Client: The target is an aldehyde dehydrogenase domain-containing protein: MTAVANDLKTGRELVDETLFGSITNLVVIHDGESKARAELIADQAIAFVATVATATVPMMPSDDVAKGYHAFILHTKAYAEFCDRHAGRFLHHNPAPAPVEGGRPLERVTATAHAMKAASFRVFDDLWMVDGTNAAQCDSDDGRDD

The starting minibinder is: SNYENMKVDEYEFDIELDGKTYHVIVFVIEYSEDDIEVNVLVLDKDDFMVGFYSGDGNDDEIYIEIN

A model of the two together, with the target as the first chain:
Amino acid sequence: MTAVANDLKTGRELVDETLFGSITNLVVIHDGESKARAELIADQAIAFVATVATATVPMMPSDDVAKGYHAFILHTKAYAEFCDRHAGRFLHHNPAPAPVEGGRPLERVTATAHAMKAASFRVFDDLWMVDGTNAAQCDSDDGRDD
Amino acid sequence: SNYENMKVDEYEFDIELDGKTYHVIVFVIEYSEDDIEVNVLVLDKDDFMVGFYSGDGNDDEIYIEIN
């Protein structure tokens, strides 16, 4: 087995392919992404929602992943069913987490990418950029003041 | 199978109920000429999702519970 981590989960595998295709298409239409990149964005957004289901702290996607998150929640029945399956309730999460004045805090996006990795999801590093910094590769200690 | 033929329409507006403002998004997906999904998302003033509906557009009345 070369280079493939078959023990990692994907967001895509958590929904049927019709829903995945529809979310992907919205990212293409709304945000002008290529089909290949929109598929990765949709995958990461679905994994993000699944991770929020077990989170005890506020979660924040990157700007790129937020595109997929927005597309997912617009499928209101599928999103509600997904939330019920993974959290047992509707996730009352900010569907467009408002930027805290001036942008998305690197520390929160880093913590989110790390939580997704801890949940055994494959994380596509290029989709977790914050102002040119790869939040998926930051040490969680980098955002702490000690 | 060809999602490039999918048509979407989106409508957004505010409503006021009992002195509170809610933002409503109506999102209509046409997968094919005879396969339409109408989604309604209700956000409170802090952009939290507090209600939703999904249907095929044939309902005479739509009821959305605000939570």

Consultant: All structures and binding effects here are computed rather than measured, so they may be mistaken.

Client: What do the binder mutations E4D, S32D, D47G and F52W do in the first trial?

Consultant: Predicted affinity is about the same, so the starting design remains the parent sequence. On strand 4, W52 keeps phenylalanine's contacts with target T76, A80 and F90 and adds K77. The other three positions make little or no contact.

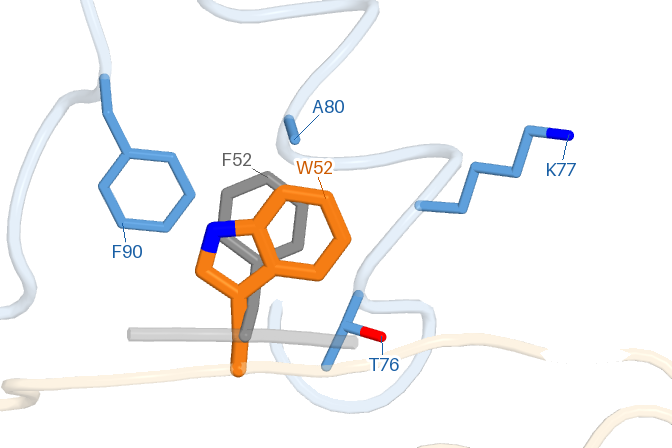
F52W, with the old side chain gray, the new one orange, and target T76, K77, A80 and F90 blue. Throughout, dashed lines are the polar contacts of just the one model drawn; the text goes by what most predictions agree on, which may be fewer bonds.

Client: What about N39Y?

Consultant: It is predicted to bind worse. On strand 3, N39 rests against target L74 and T76 and hydrogen-bonds to T76's backbone and side chain. Tyrosine probably cannot reproduce those close polar contacts, though its placement is uncertain.

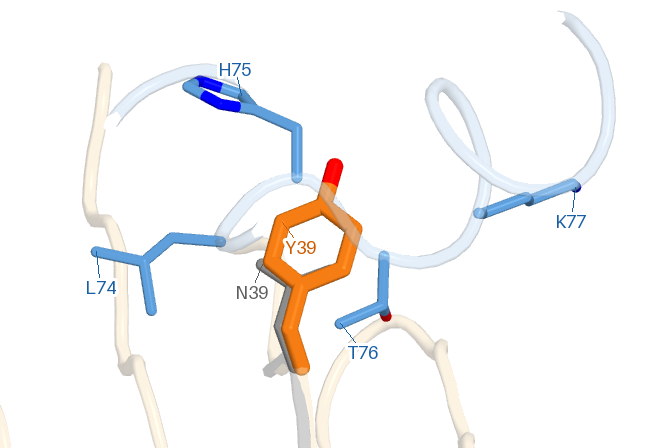
N39Y overlaid on the earlier pose, beside target L74, H75, T76 and K77.

Client: And F27L with F52P?

Consultant: Predicted affinity is higher, and this becomes the parent sequence. On strand 2, the smaller L27 keeps target L26 and L74 and trades H30 for H75. Proline gives up position 52's packing, while binder I25, Y31 and N39 gain contacts with target L74, T18 and H75, respectively. The sheet may settle more snugly, but neither mutation is tested alone.

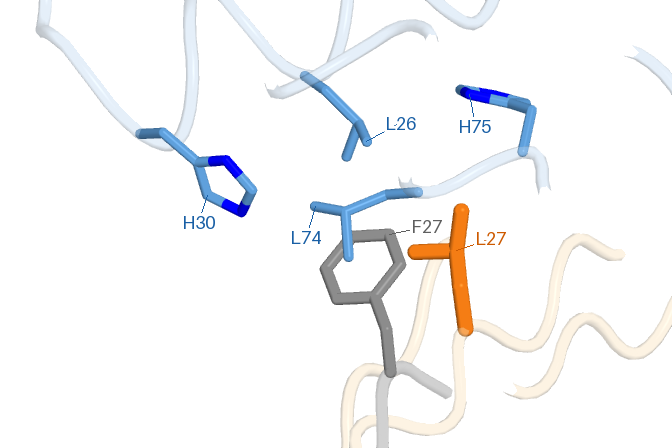
F27L among target L26, H30, L74 and H75.

Client: How do L27F and L41Y fare?

Consultant: The pair is predicted to bind far worse, with no reliable placement. In the parent sequence, L27 meets target L26, L74 and H75, and L41 on strand 3 meets target I73 and T76. Phenylalanine fits at 27 in the starting design, so crowding by tyrosine is a plausible, unproven cause.

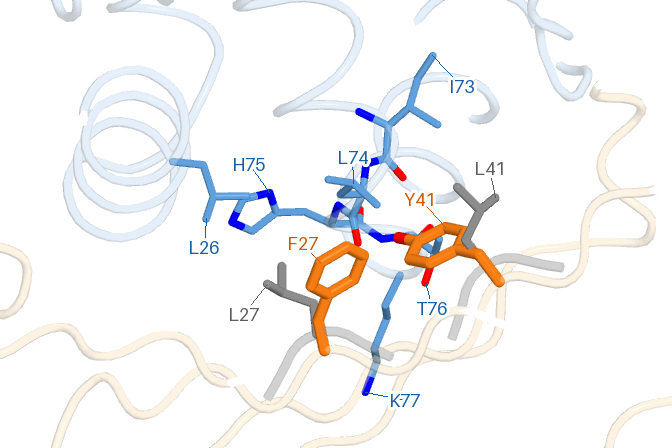
L41Y and L27F overlaid on the earlier pose, near target L26 and I73 through K77.

Client: What does E10Y do?

Consultant: It lowers predicted affinity. On strand 1, E10 hydrogen-bonds to target H30. Tyrosine instead lies against target L26 and I29, and the binder sits differently.

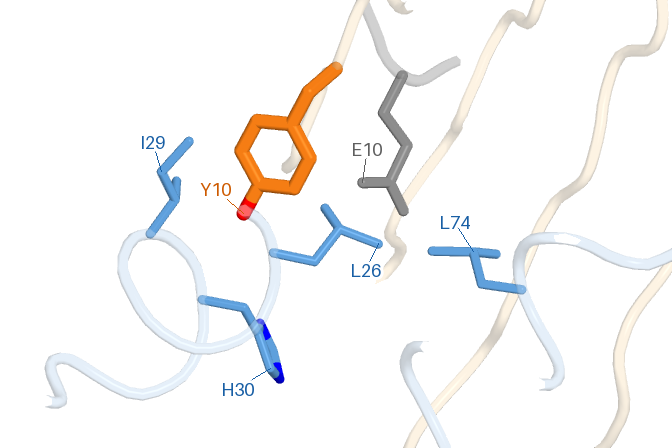
E10Y with target L26, I29, H30 and L74.

Client: And E10N?

Consultant: This is also predicted to bind worse. Asparagine touches target L26 in an altered pose. Both replacements lose target H30, suggesting that contact there helps position the binder.

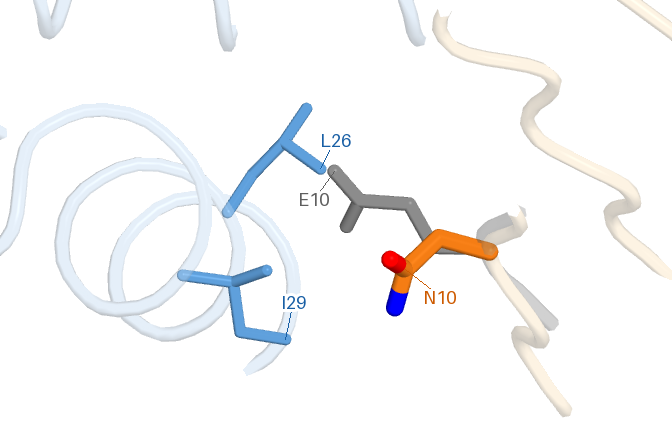
E10N near target L26 and I29, with the old binder overlaid on the new pose.

Client: The next trial combines L27W, N39S and M49T.

Consultant: Predicted affinity is much lower, and the pose is unresolved. Tryptophan may crowd L27's site at target L26, L74 and H75. Serine may fall short of N39's hydrogen bonds to the target backbone at T76 and K77. Threonine shortens loop residue M49, which covers target I73, F90, H92 and H93. Their effects cannot be separated.

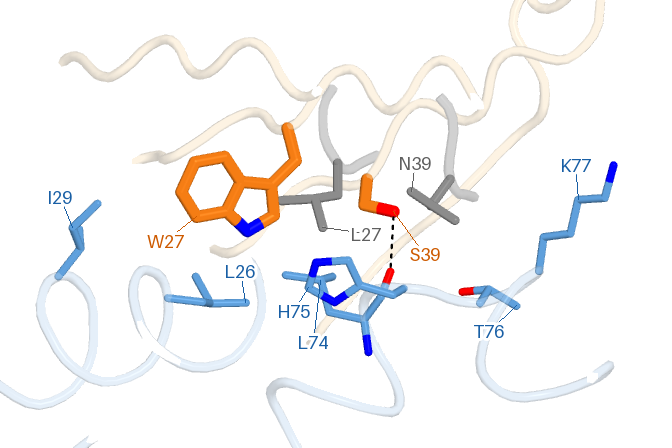
L27W and N39S near target L26, I29 and L74 through K77.

Client: What about E10D with L41R?

Consultant: That variant is predicted to bind far worse and finds no dependable pose. Aspartate shortens the reach toward target H30, while arginine brings a charge to leucine's place against target I73 and T76. Either could contribute.

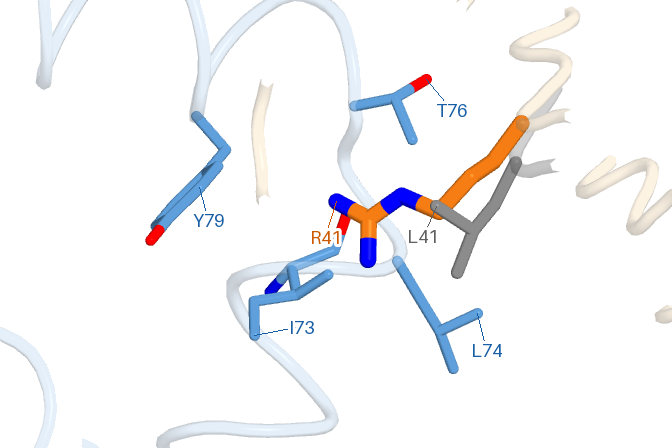
L41R overlaid on the earlier pose, beside target I73, L74, T76 and Y79.

Client: And F48Y?

Consultant: It is predicted to bind better and joins the parent sequence. This loop ring stays against target P95 and now also touches and hydrogen-bonds to N94. Tyrosine plausibly suits this target loop by adding a polar group while preserving ring packing.

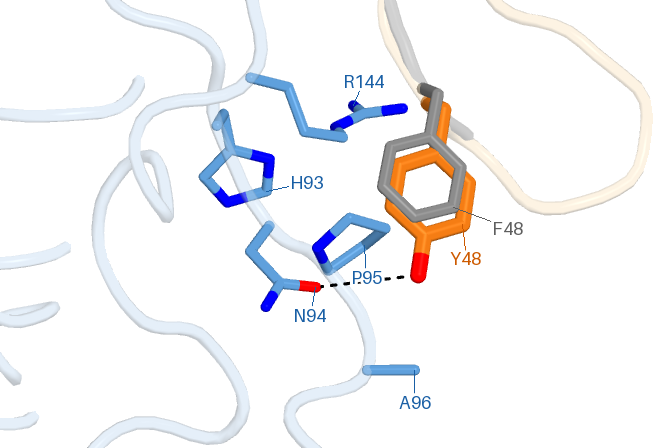
F48Y with target H93, N94, P95, A96 and R144.

Client: How does M49T do alone?

Consultant: Predicted affinity is lower. Threonine gains hydrogen bonds to target H92 and H93 but loses methionine's contacts with I73 and F90. The new bonds apparently do not repay the lost hydrophobic packing.

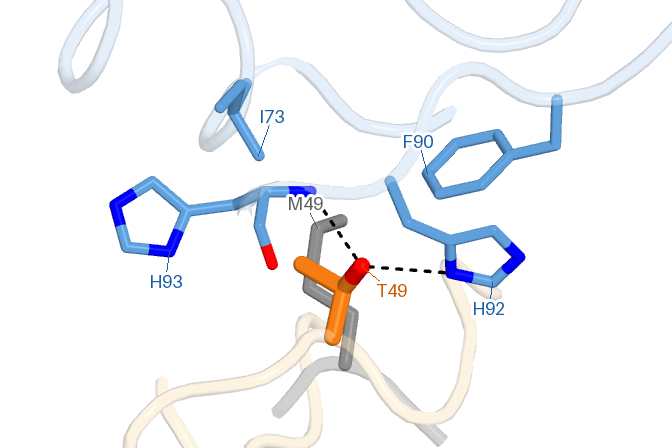
M49T among target I73, F90, H92 and H93.

Client: And L41R alone?

Consultant: Predicted affinity is far lower, with no trustworthy pose. Leucine nestles against target I73, L74 and T76, where burying a long, charged side chain is probably costly. This mutation could by itself explain the earlier result with E10D.

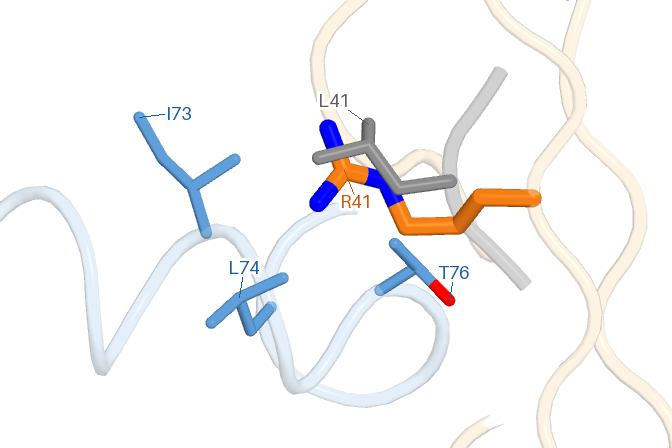
L41R overlaid on the earlier pose, against target I73, L74 and T76.

Client: What happens with N5D, P52W and D60A?

Consultant: Together they are predicted to bind worse. W52 gains target T76, K77, A80 and F90, but binder N39 loses its bonds to the target backbone, and binder V40 loses its backbone bond to T76. Those losses may outweigh the packing. Loop positions 5 and 60 make no lasting contact before or after.

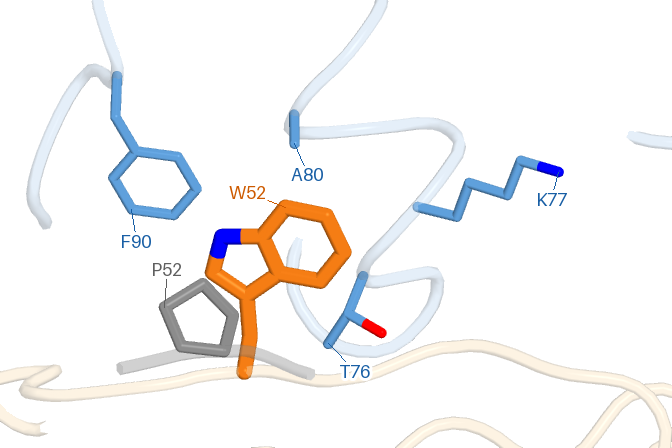
P52W beside target T76, K77, A80 and F90.

Client: How about I25M, I29H, E37A and S54R?

Consultant: This set is predicted to bind much worse and cannot be placed reliably. In the parent sequence, I25 touches target L74, binder I29 and E37 only graze target H75, and S54 has no stable partner. These contacts do not single out a cause.

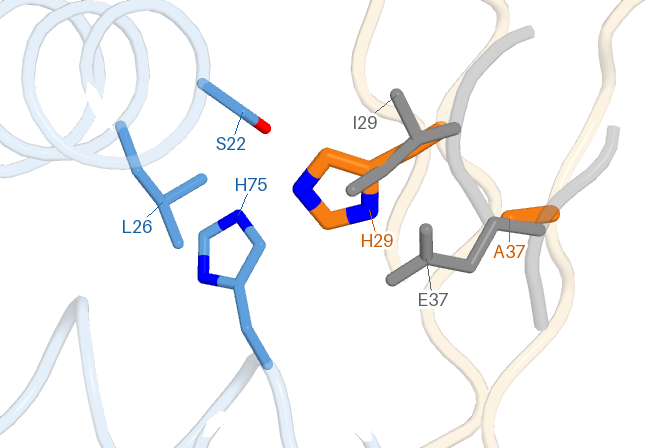
I29H and E37A overlaid on the earlier pose, near target S22, L26 and H75.

Client: What about E4D, V8L, K45E and M49Q?

Consultant: Predicted affinity is higher, and all four enter the parent sequence. Loop position 4, previously unengaged, forms a salt bridge with target K35. On strand 1, L8 reaches target N25, L26 and I29, where valine only brushes the first two. Q49 keeps target F90 but loses I73 and H93, and position 45 stays out of contact. The salt bridge and fuller packing may both help, though neither is isolated.

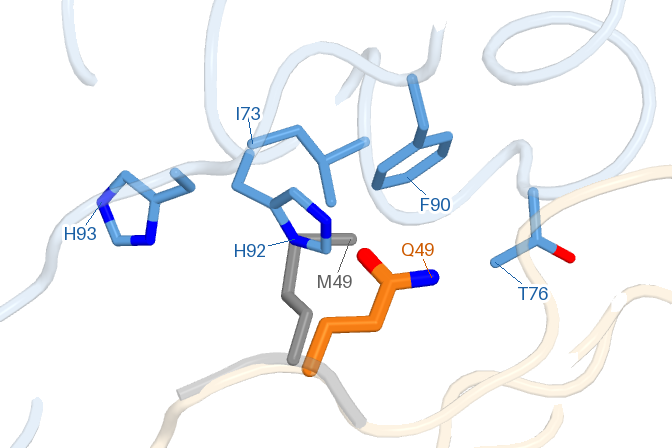
M49Q with target I73, T76, F90, H92 and H93.

Client: And Y3R, E10D, L27F and Y31Q?

Consultant: They are predicted to bind far worse, leaving the pose uncertain. Loop residue Y3 lies against target G21 and K35 and hydrogen-bonds to E39 and, through its backbone, N25. Arginine might be repelled by K35, but the other mutations also alter residues touching target H30, L26 and T18, so the cause stays open.

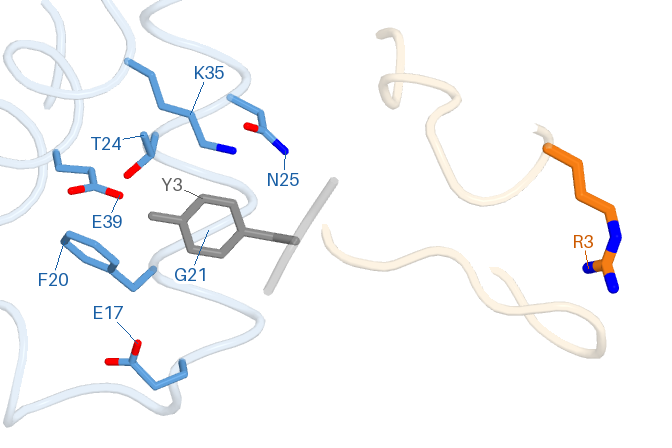
Y3R overlaid on the earlier pose, near target residues including G21, N25, K35 and E39.

Client: What do E10L, I25K and P52W give?

Consultant: Higher predicted affinity, making this the parent sequence. L10 replaces the hydrogen bond to target H30 with packing against H30 and L74, so that bond appears dispensable. K25 still touches target L74, and W52 extends proline's contact with target T76 to K77 and A80. Binder Y53 gains a backbone bond to T76, while binder V40 loses one and N39 loses its bond to K77. P52W also appears in a losing combination, so it earns no separate credit.

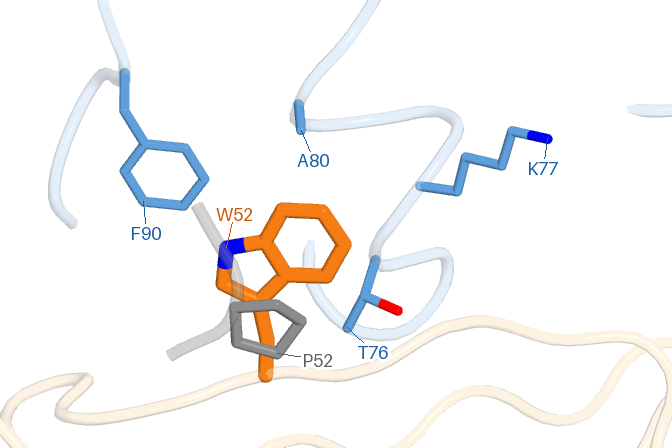
P52W against target T76, K77, A80 and F90.

Client: And Y3E, I29V and S54V?

Consultant: Predicted affinity is far lower. E3 loses tyrosine's packing with target G21 and K35, its hydrogen bond to R12 and its backbone bond to N25. Binder Y48 also loses its bond to target N94. Both valines keep their predecessors' contacts, which points toward Y3E without proving it.

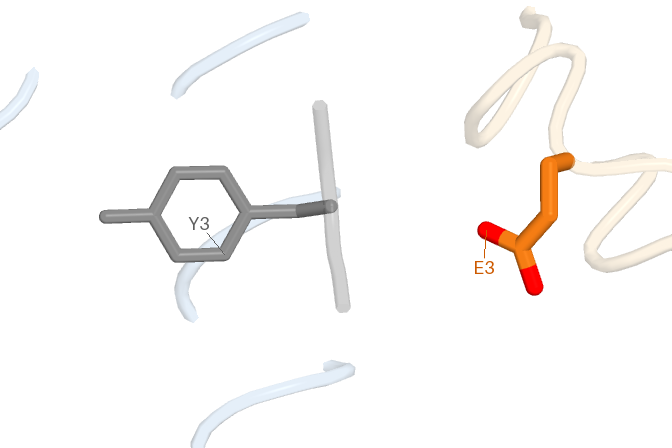
Y3E, with the old binder overlaid on the new pose and no target residue near enough to draw.

Client: Which design comes out best?

Consultant: The one carrying E4D, V8L, E10L, I25K, F27L, K45E, F48Y, M49Q and F52W. It has a confidently modelled interface and is predicted to bind far better than the start: SNYDNMKLDLYEFDIELDGKTYHVKVLVIEYSEDDIEVNVLVLDEDDYQVGWYSGDGNDDEIYIEIN

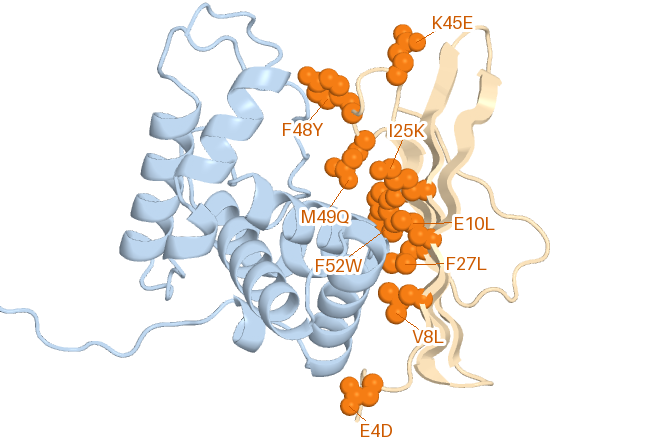
The final complex, with the target pale blue, the binder pale orange and side chains changed from the start as orange spheres.

Client: What does this target want from a binder?

Consultant: The predictions favor leucines at binder positions 8, 10, 27 and 41, covering the patch around target L26, H30, I73 and L74, with N39 hydrogen-bonding to target T76. At the edges, they favor Y48 against target N94 and P95, a position 49 side chain long enough to reach target F90, and Y3 and D4 near target K35. Single mutations support the choices at 39, 41 and 48; the others rest largely on combinations, and W52 seems to depend on its companions.

They disfavor arginine at 41, tyrosine at 39, threonine at 49, and position 10 replacements that abandon target H30. Less certainly, avoid a bulky ring at 41 or a charged residue at 3.